The target is a gene transfer agent family protein from Alphaproteobacteria.

Target sequence: MLLGDIIAHLDDEAVAAEALVQLDDLVLLGRVRDASSQAGVAPGAFAARAVRLFSDGAADEDWITMLGIMGQSAEPGLACLRRMVEFALRPPERSQTCEHGH

Starting nanobody, numbered sequentially rather than by an antibody scheme: EVQLVESGGGLVQAGGSLRLFCAASGFTFDSITDAWLRQAPGKRREWVATIASKGKAFYADSVKDRFTISRDNAKNTVSLQMNSLKPEDTAIYFCARLEYLEIGGETEYEIYWGQGTQVTVSS

All structures and changes in binding here are computed predictions, not measurements.

Problem: What happens when the starting nanobody takes T33L in CDR1 together with F58I and Y59F in CDR2?

Solution: The variant ranks worse, so the start remains the current lead. There, Thr33 rests on target Gly68, Phe58 lies against target Met1, Leu67, Met70 and Gly71, and Tyr59 only grazes the target. Losing the broad ring at 58 could be costly, but the variant has no reliable pose, and this trial cannot separate the three mutations.

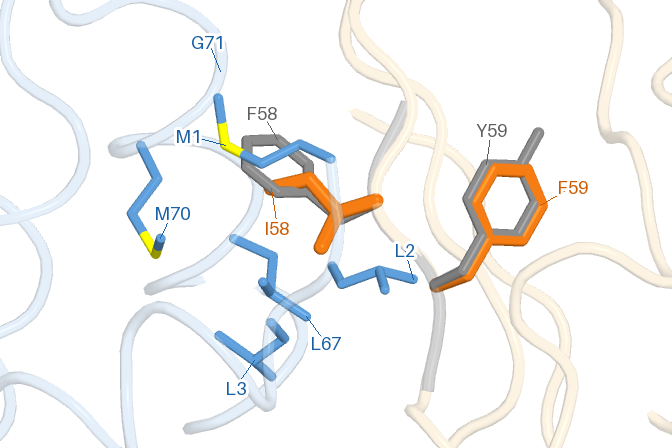
F58I and Y59F overlaid on the earlier pose near target Met1, Leu3 and Leu67, with old side chains gray, new ones orange and target residues blue. Only one of the repeated predictions is pictured each time, with dashes for its possible hydrogen bonds; the description keeps to bonds found in a majority of the models.

Problem: How does I111A in CDR3 fare?

Solution: It ranks worse than the current lead. Ile111 leans on target Glu61, whose side chain offers nonpolar carbons as well as a charged tip. The new complex is uncertain, but alanine's lone methyl group is probably too short to cover that surface.

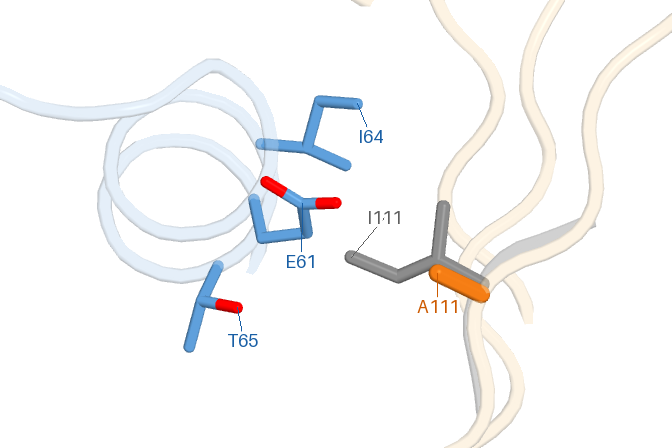
I111A overlaid on the earlier pose, beside target Glu61, Ile64 and Thr65.

Problem: What comes of combining S31K and A35V in CDR1 with F58H in CDR2?

Solution: Together they rank worse. Ser31 only brushes target Gln72, Ala35 sits against target Ile64, and Phe58 covers the patch around target Leu67. The mutations add charge, bulk and polarity, respectively, and without a dependable pose it is unclear how much each matters.

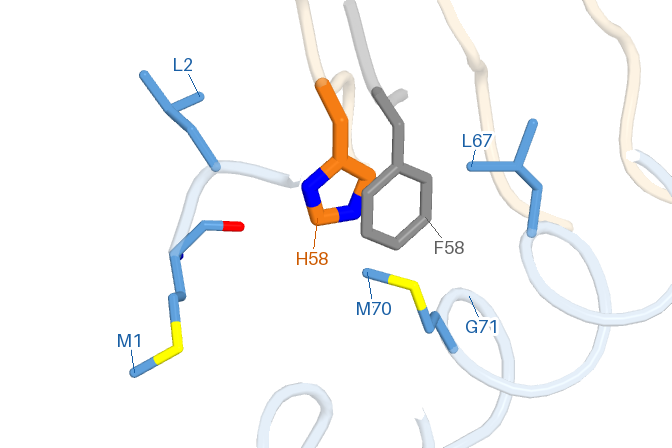
F58H among target Met1, Leu2, Leu67, Met70 and Gly71.

Problem: What does A52L do in CDR2?

Solution: The design ranks worse. Ala52 meets target Gly71, where the absence of a side chain lets the binder come close to the helix backbone. Leucine may be too bulky for so close an approach, though its placement is unresolved.

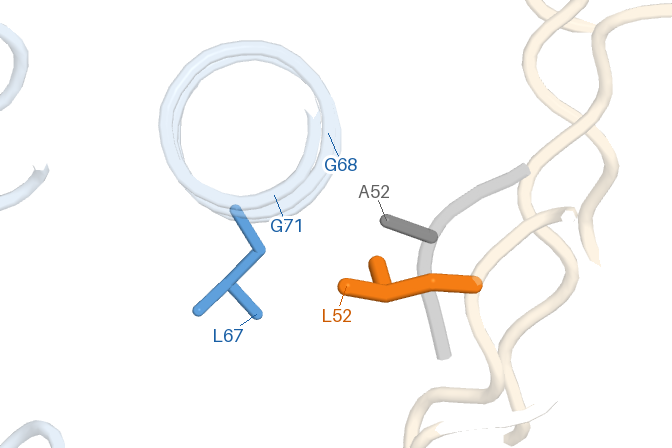
A52L beside target Leu67, Gly68 and Gly71.

Problem: How does F58H perform on its own?

Solution: Alone it also ranks worse, and the start is still the current lead. Histidine keeps a flat ring, but a smaller and more polar one. That plausibly suits the greasy side chains of target Met1, Leu67 and Met70 less well than phenylalanine does, although the model settles on no clear arrangement.

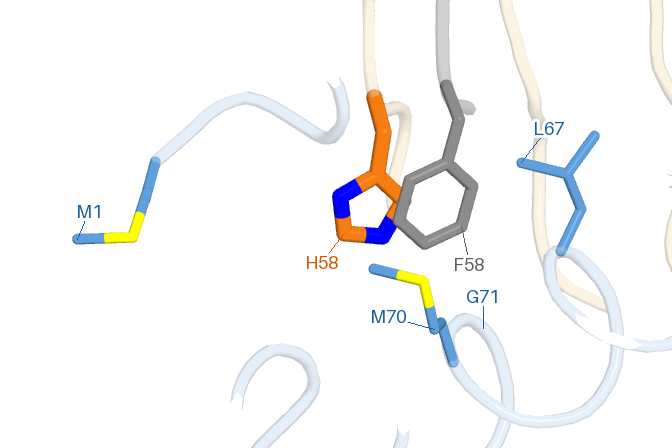
F58H with target Met1, Leu67, Met70 and Gly71.

Problem: What follows from one mutation in each CDR, namely S31N, A57I and Y100R?

Solution: This combination ranks better and becomes the current lead. Arg100 keeps the hydrogen bond that Tyr100 makes to target Gln72 but gives up the ring's packing. Asn31 and Ile57, like their predecessors, only skim target Gln72 and Met1, respectively.

Elsewhere, binder Asp61 gains a hydrogen bond to the backbone of target Gly4, while binder Ala35 and Lys56 stop packing against target Ile64 and Met1. The nanobody may be settling a little differently, but no single mutation can take the credit.

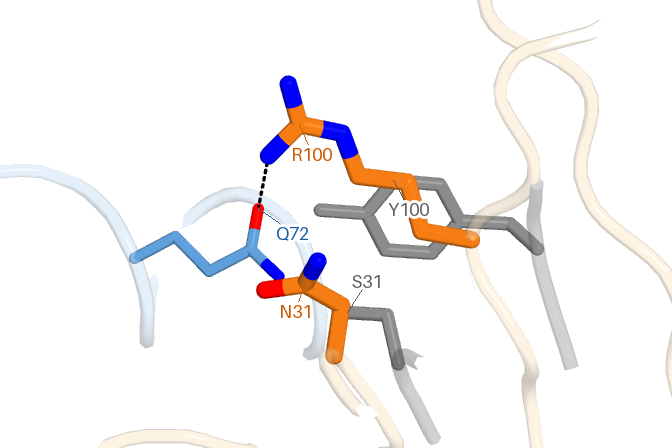
Y100R and S31N around target Gln72.

Problem: What is the effect of reversing a CDR3 charge with E108R?

Solution: It ranks far worse than the current lead. Glu108 has no lasting contact with the target, and the variant cannot be placed reliably, so the contacts do not explain this result.

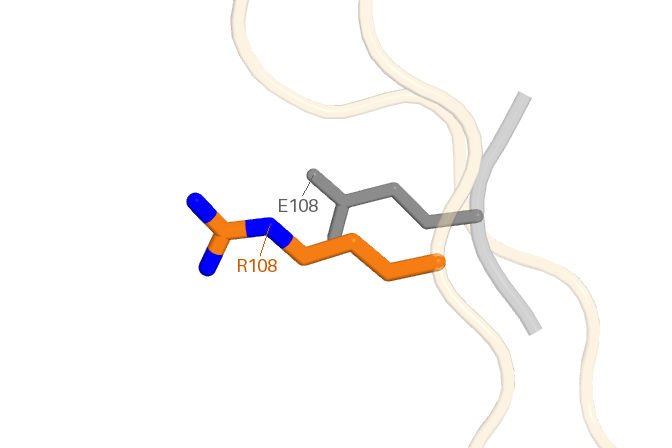
E108R, with no target residue close enough to be drawn.

Problem: How does the design respond to F58Y in CDR2?

Solution: Tyrosine ranks far worse. It adds only a hydroxyl to the ring that lies against target Met1, Leu67, Met70 and Gly71. No trustworthy pose emerges, but burying a polar group without a hydrogen-bond partner is generally costly, and this patch may offer none.

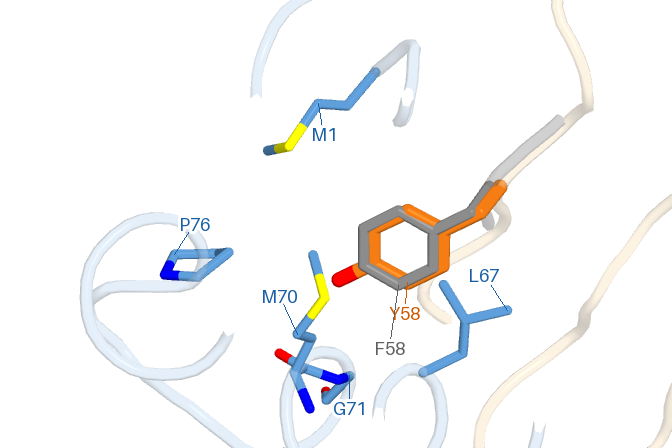
F58Y near target Met1, Leu67, Met70, Gly71 and Pro76.

Problem: Where does T33I in CDR1 leave the design?

Solution: The variant ranks far worse. Thr33 lies against target Gly68, another place where the helix backbone is exposed. Isoleucine replaces the hydroxyl with a larger ethyl group. Crowding is a reasonable guess, compatible with the earlier trial containing T33L, but neither variant gives a structure firm enough to check it.

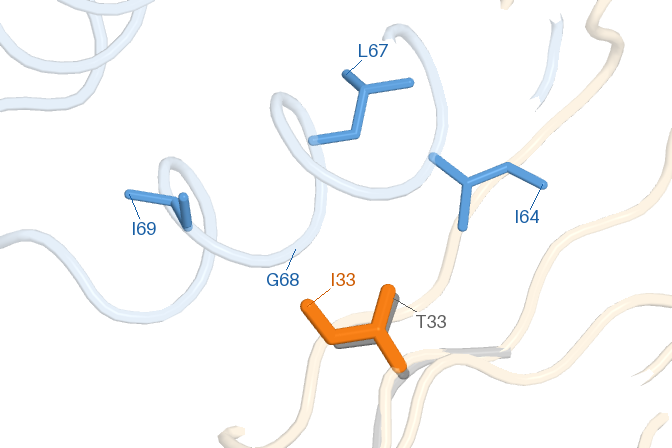
T33I overlaid on the earlier pose, near target Ile64, Leu67, Gly68 and Ile69.

Problem: What about F58W in CDR2?

Solution: Tryptophan ranks far worse, with no convincing bound arrangement. Its double ring is larger than the phenyl ring that fits among target Met1, Leu67, Met70 and Gly71, and it carries a polar NH. Alongside histidine and tyrosine, it suggests that being aromatic is not enough here.

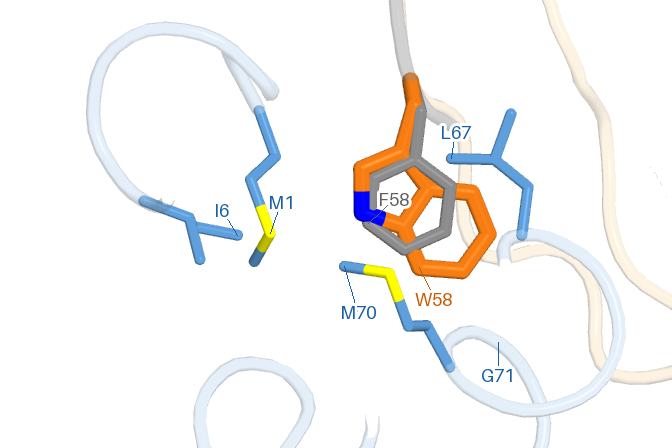
F58W overlaid on the earlier pose, among target Met1, Ile6, Leu67, Met70 and Gly71.

Problem: How does A96L, at the base of CDR3, compare with the current lead?

Solution: It ranks far worse. Ala96 makes only glancing contact with target Ile64, but a light touch need not mean there is room to fill. Leucine might crowd the target or neighboring binder residues; the prediction is too uncertain to say.

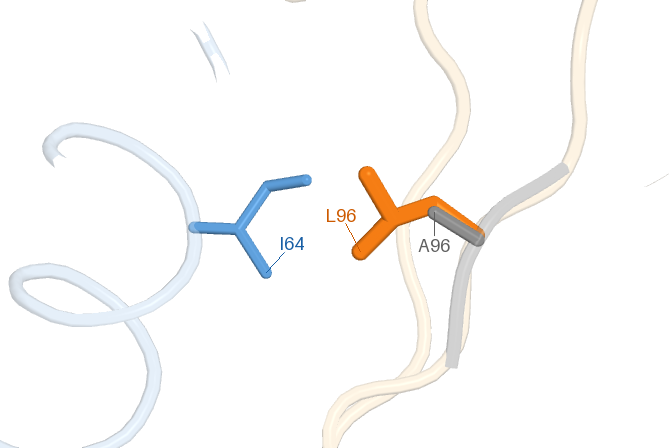
A96L overlaid on the earlier pose, beside target Ile64.

Problem: What does F58E bring to CDR2?

Solution: The result ranks far worse. Glutamate removes the ring covering target Met1, Leu67, Met70 and Gly71 and supplies a charge that prefers water. Its position is unresolved, but a mismatch with this nonpolar surface is a likely reason.

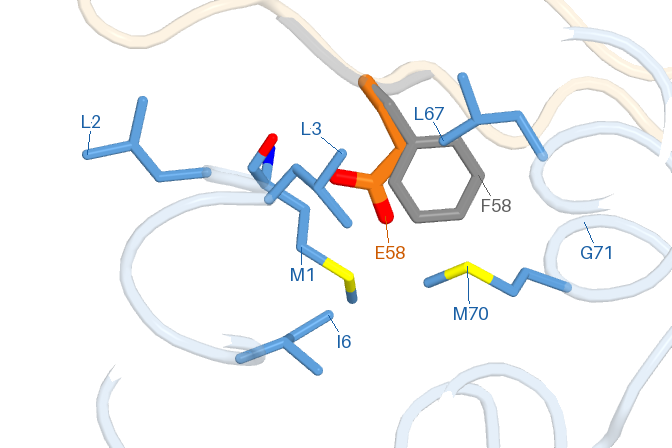
F58E overlaid on the earlier pose, near target Met1, Ile6, Leu67, Met70 and Gly71.

Problem: How do K54D, K56M and I57L work together in CDR2?

Solution: The trio ranks worse, leaving the current lead unchanged. Lys56 lies against target Gly71 and Pro76, whereas Lys54 just reaches target Gly71 and Gln72, and Ile57 grazes target Met1. The loop loses two positive charges and gains a negative one, but with no reliable pose, charge and shape cannot be told apart as causes.

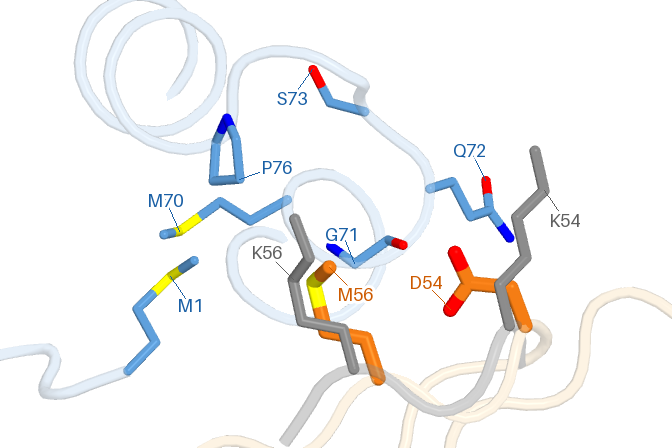
K56M and K54D near target Met1, Gly71, Gln72 and Pro76.

Problem: What happens with I111Y in CDR3?

Solution: It ranks far better and is carried forward as the current lead. Before the mutation, Ile111 contacts target Glu61 and Ile64. Tyr111 stays against Glu61 and adds a hydrogen bond to target Thr65, so the benefit plausibly comes from a ring that covers the helix while carrying a hydroxyl out to a partner.

Other contacts appear too. Binder Asn31 hydrogen-bonds to target Gln72, binder Trp47 meets target Trp63, and binder Phe58 reaches target Ile6.

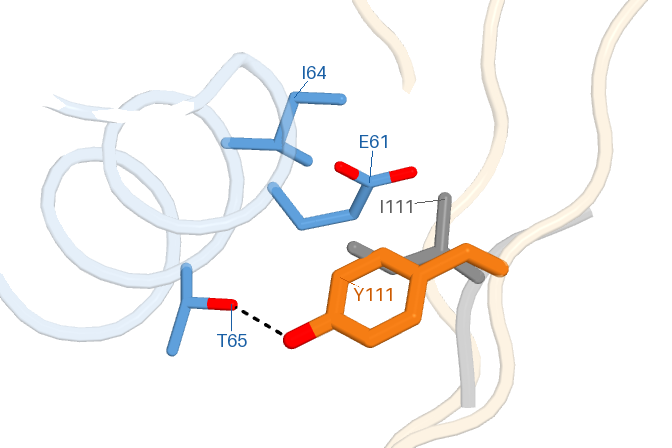
I111Y beside target Glu61, Ile64 and Thr65.

Problem: What results from K56W and I57V in CDR2, plus A96L in CDR3?

Solution: This set ranks far worse and has no well-defined pose. In the current lead, Lys56 touches target Gly71 and hydrogen-bonds to the backbone of target Ser73, while Ile57 pairs backbone to backbone with target Met1. Those contacts may suffer, but A96L, near target Ile64, is already damaging alone in an earlier lead and could account for the drop.

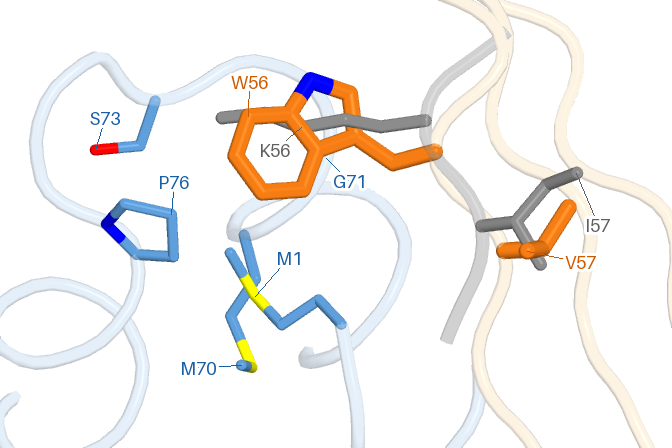
K56W and I57V near target Met1, Met70, Gly71, Ser73 and Pro76.

Problem: How does A96I fare at the base of CDR3?

Solution: Isoleucine ranks far worse. It does turn alanine's faint touch on target Ile64 into real packing, and binder Ala35 joins in. However, the framework loses contacts: binder Arg44 drops its hydrogen bond to the backbone of target Ala58, and binder Arg45 and Trp47 no longer pack against target Asp60 and Trp63. Bulk at 96 seems to unseat the surrounding interface, which would also fit the leucine result.

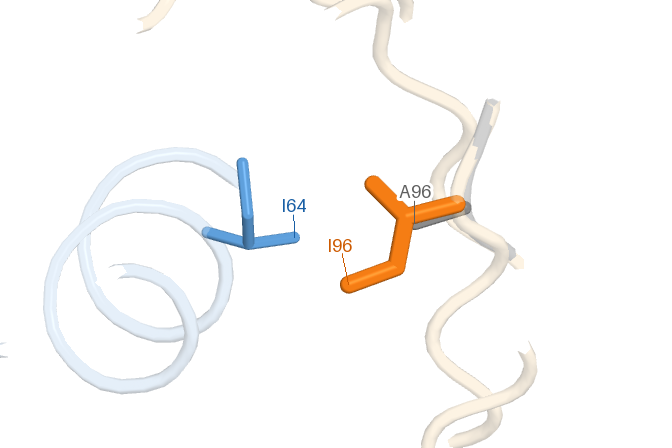
A96I beside target Ile64.

Problem: What does Y111T do in CDR3?

Solution: It ranks far worse, so tyrosine stays. Thr111 still touches target Glu61, but the hydrogen bond to target Thr65 is gone, probably because threonine holds its hydroxyl too near the backbone.

Binder Trp47 and Phe58 also lose target Trp63 and Ile6, and binder Ile57 loses its backbone bond to target Met1. New packing by binder Leu98 on target Thr65 and binder Tyr109 on target Ile69 apparently cannot compensate.

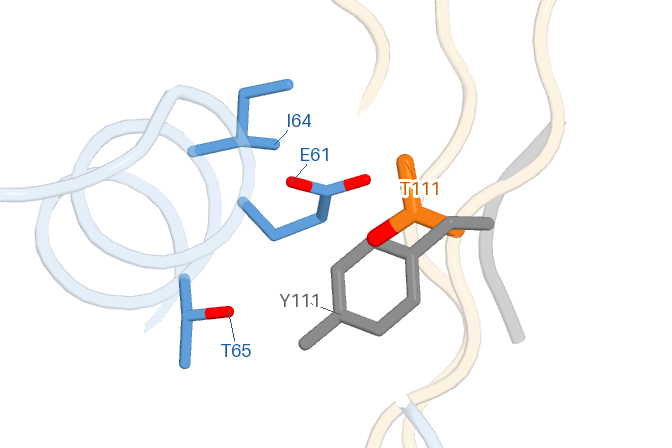
Y111T beside target Glu61, Ile64 and Thr65.

Problem: What is the effect of R100I in CDR3?

Solution: The variant ranks better and becomes the current lead. Arg100 hydrogen-bonds to target Gln72, whereas Ile100 hardly reaches it, and binder Ser53 loses its own bond to that glutamine. Meanwhile, binder Tyr109 gains packing against target Ile69. The contacts do not fully explain the gain, though hydrogen bonds that compete with water may be worth less than this added nonpolar contact.

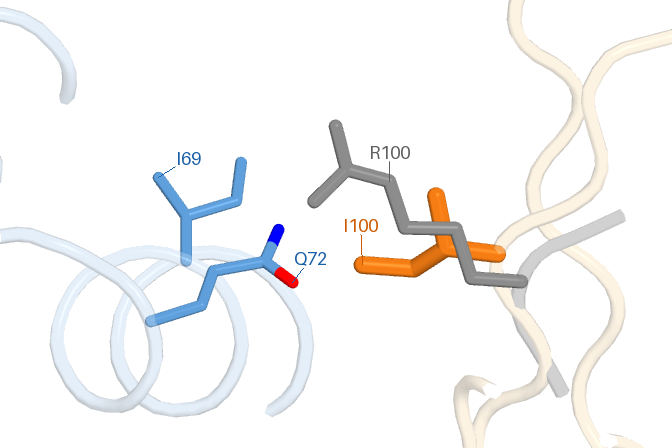
R100I near target Ile69 and Gln72.

The best design overall carries S31N, A57I, Y100I and I111Y. It ranks far better than the start, and its interface is predicted with confidence.

Final sequence: EVQLVESGGGLVQAGGSLRLFCAASGFTFDNITDAWLRQAPGKRREWVATIASKGKIFYADSVKDRFTISRDNAKNTVSLQMNSLKPEDTAIYFCARLEILEIGGETEYEYYWGQGTQVTVSS

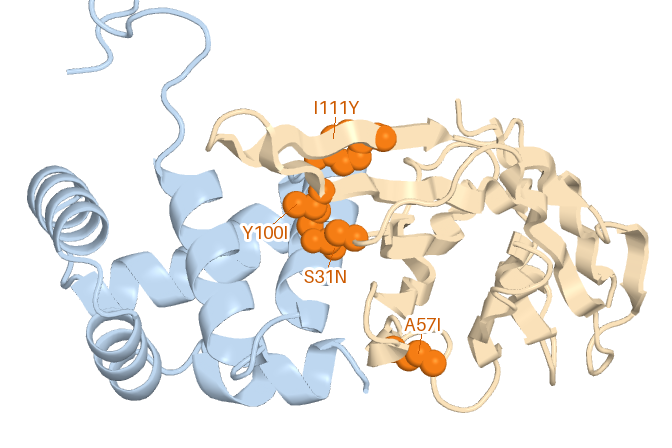
The whole final complex, with the target pale blue, the binder pale orange and the side chains that differ from the start as orange spheres.

So what does this target want from a binder? The predictions favor phenylalanine at binder position 58, against target Met1, Ile6, Leu67, Met70 and Gly71. They also favor tyrosine at 111, long enough to cover target Glu61 and Ile64 while hydrogen-bonding to Thr65. At binder position 100, isoleucine is preferred to arginine, despite the lost bond to target Gln72, which binder Asn31 still engages.

Around these positions, the modelled interface uses binder Leu37, Trp47, Leu98, Tyr109 and Trp113 to cover the target helix, with a salt bridge from binder Arg45 to target Asp60, although no trial varies them. The backbones of binder Ile57 and Tyr59 pair with the target's N-terminus.

The predictions favor keeping binder Thr33 and Ala52 small opposite target Gly68 and Gly71, and binder Ala96 small near target Ile64. They argue against added bulk at those sites, against a larger, more polar or charged side chain at 58, and against turning binder Glu108 into arginine.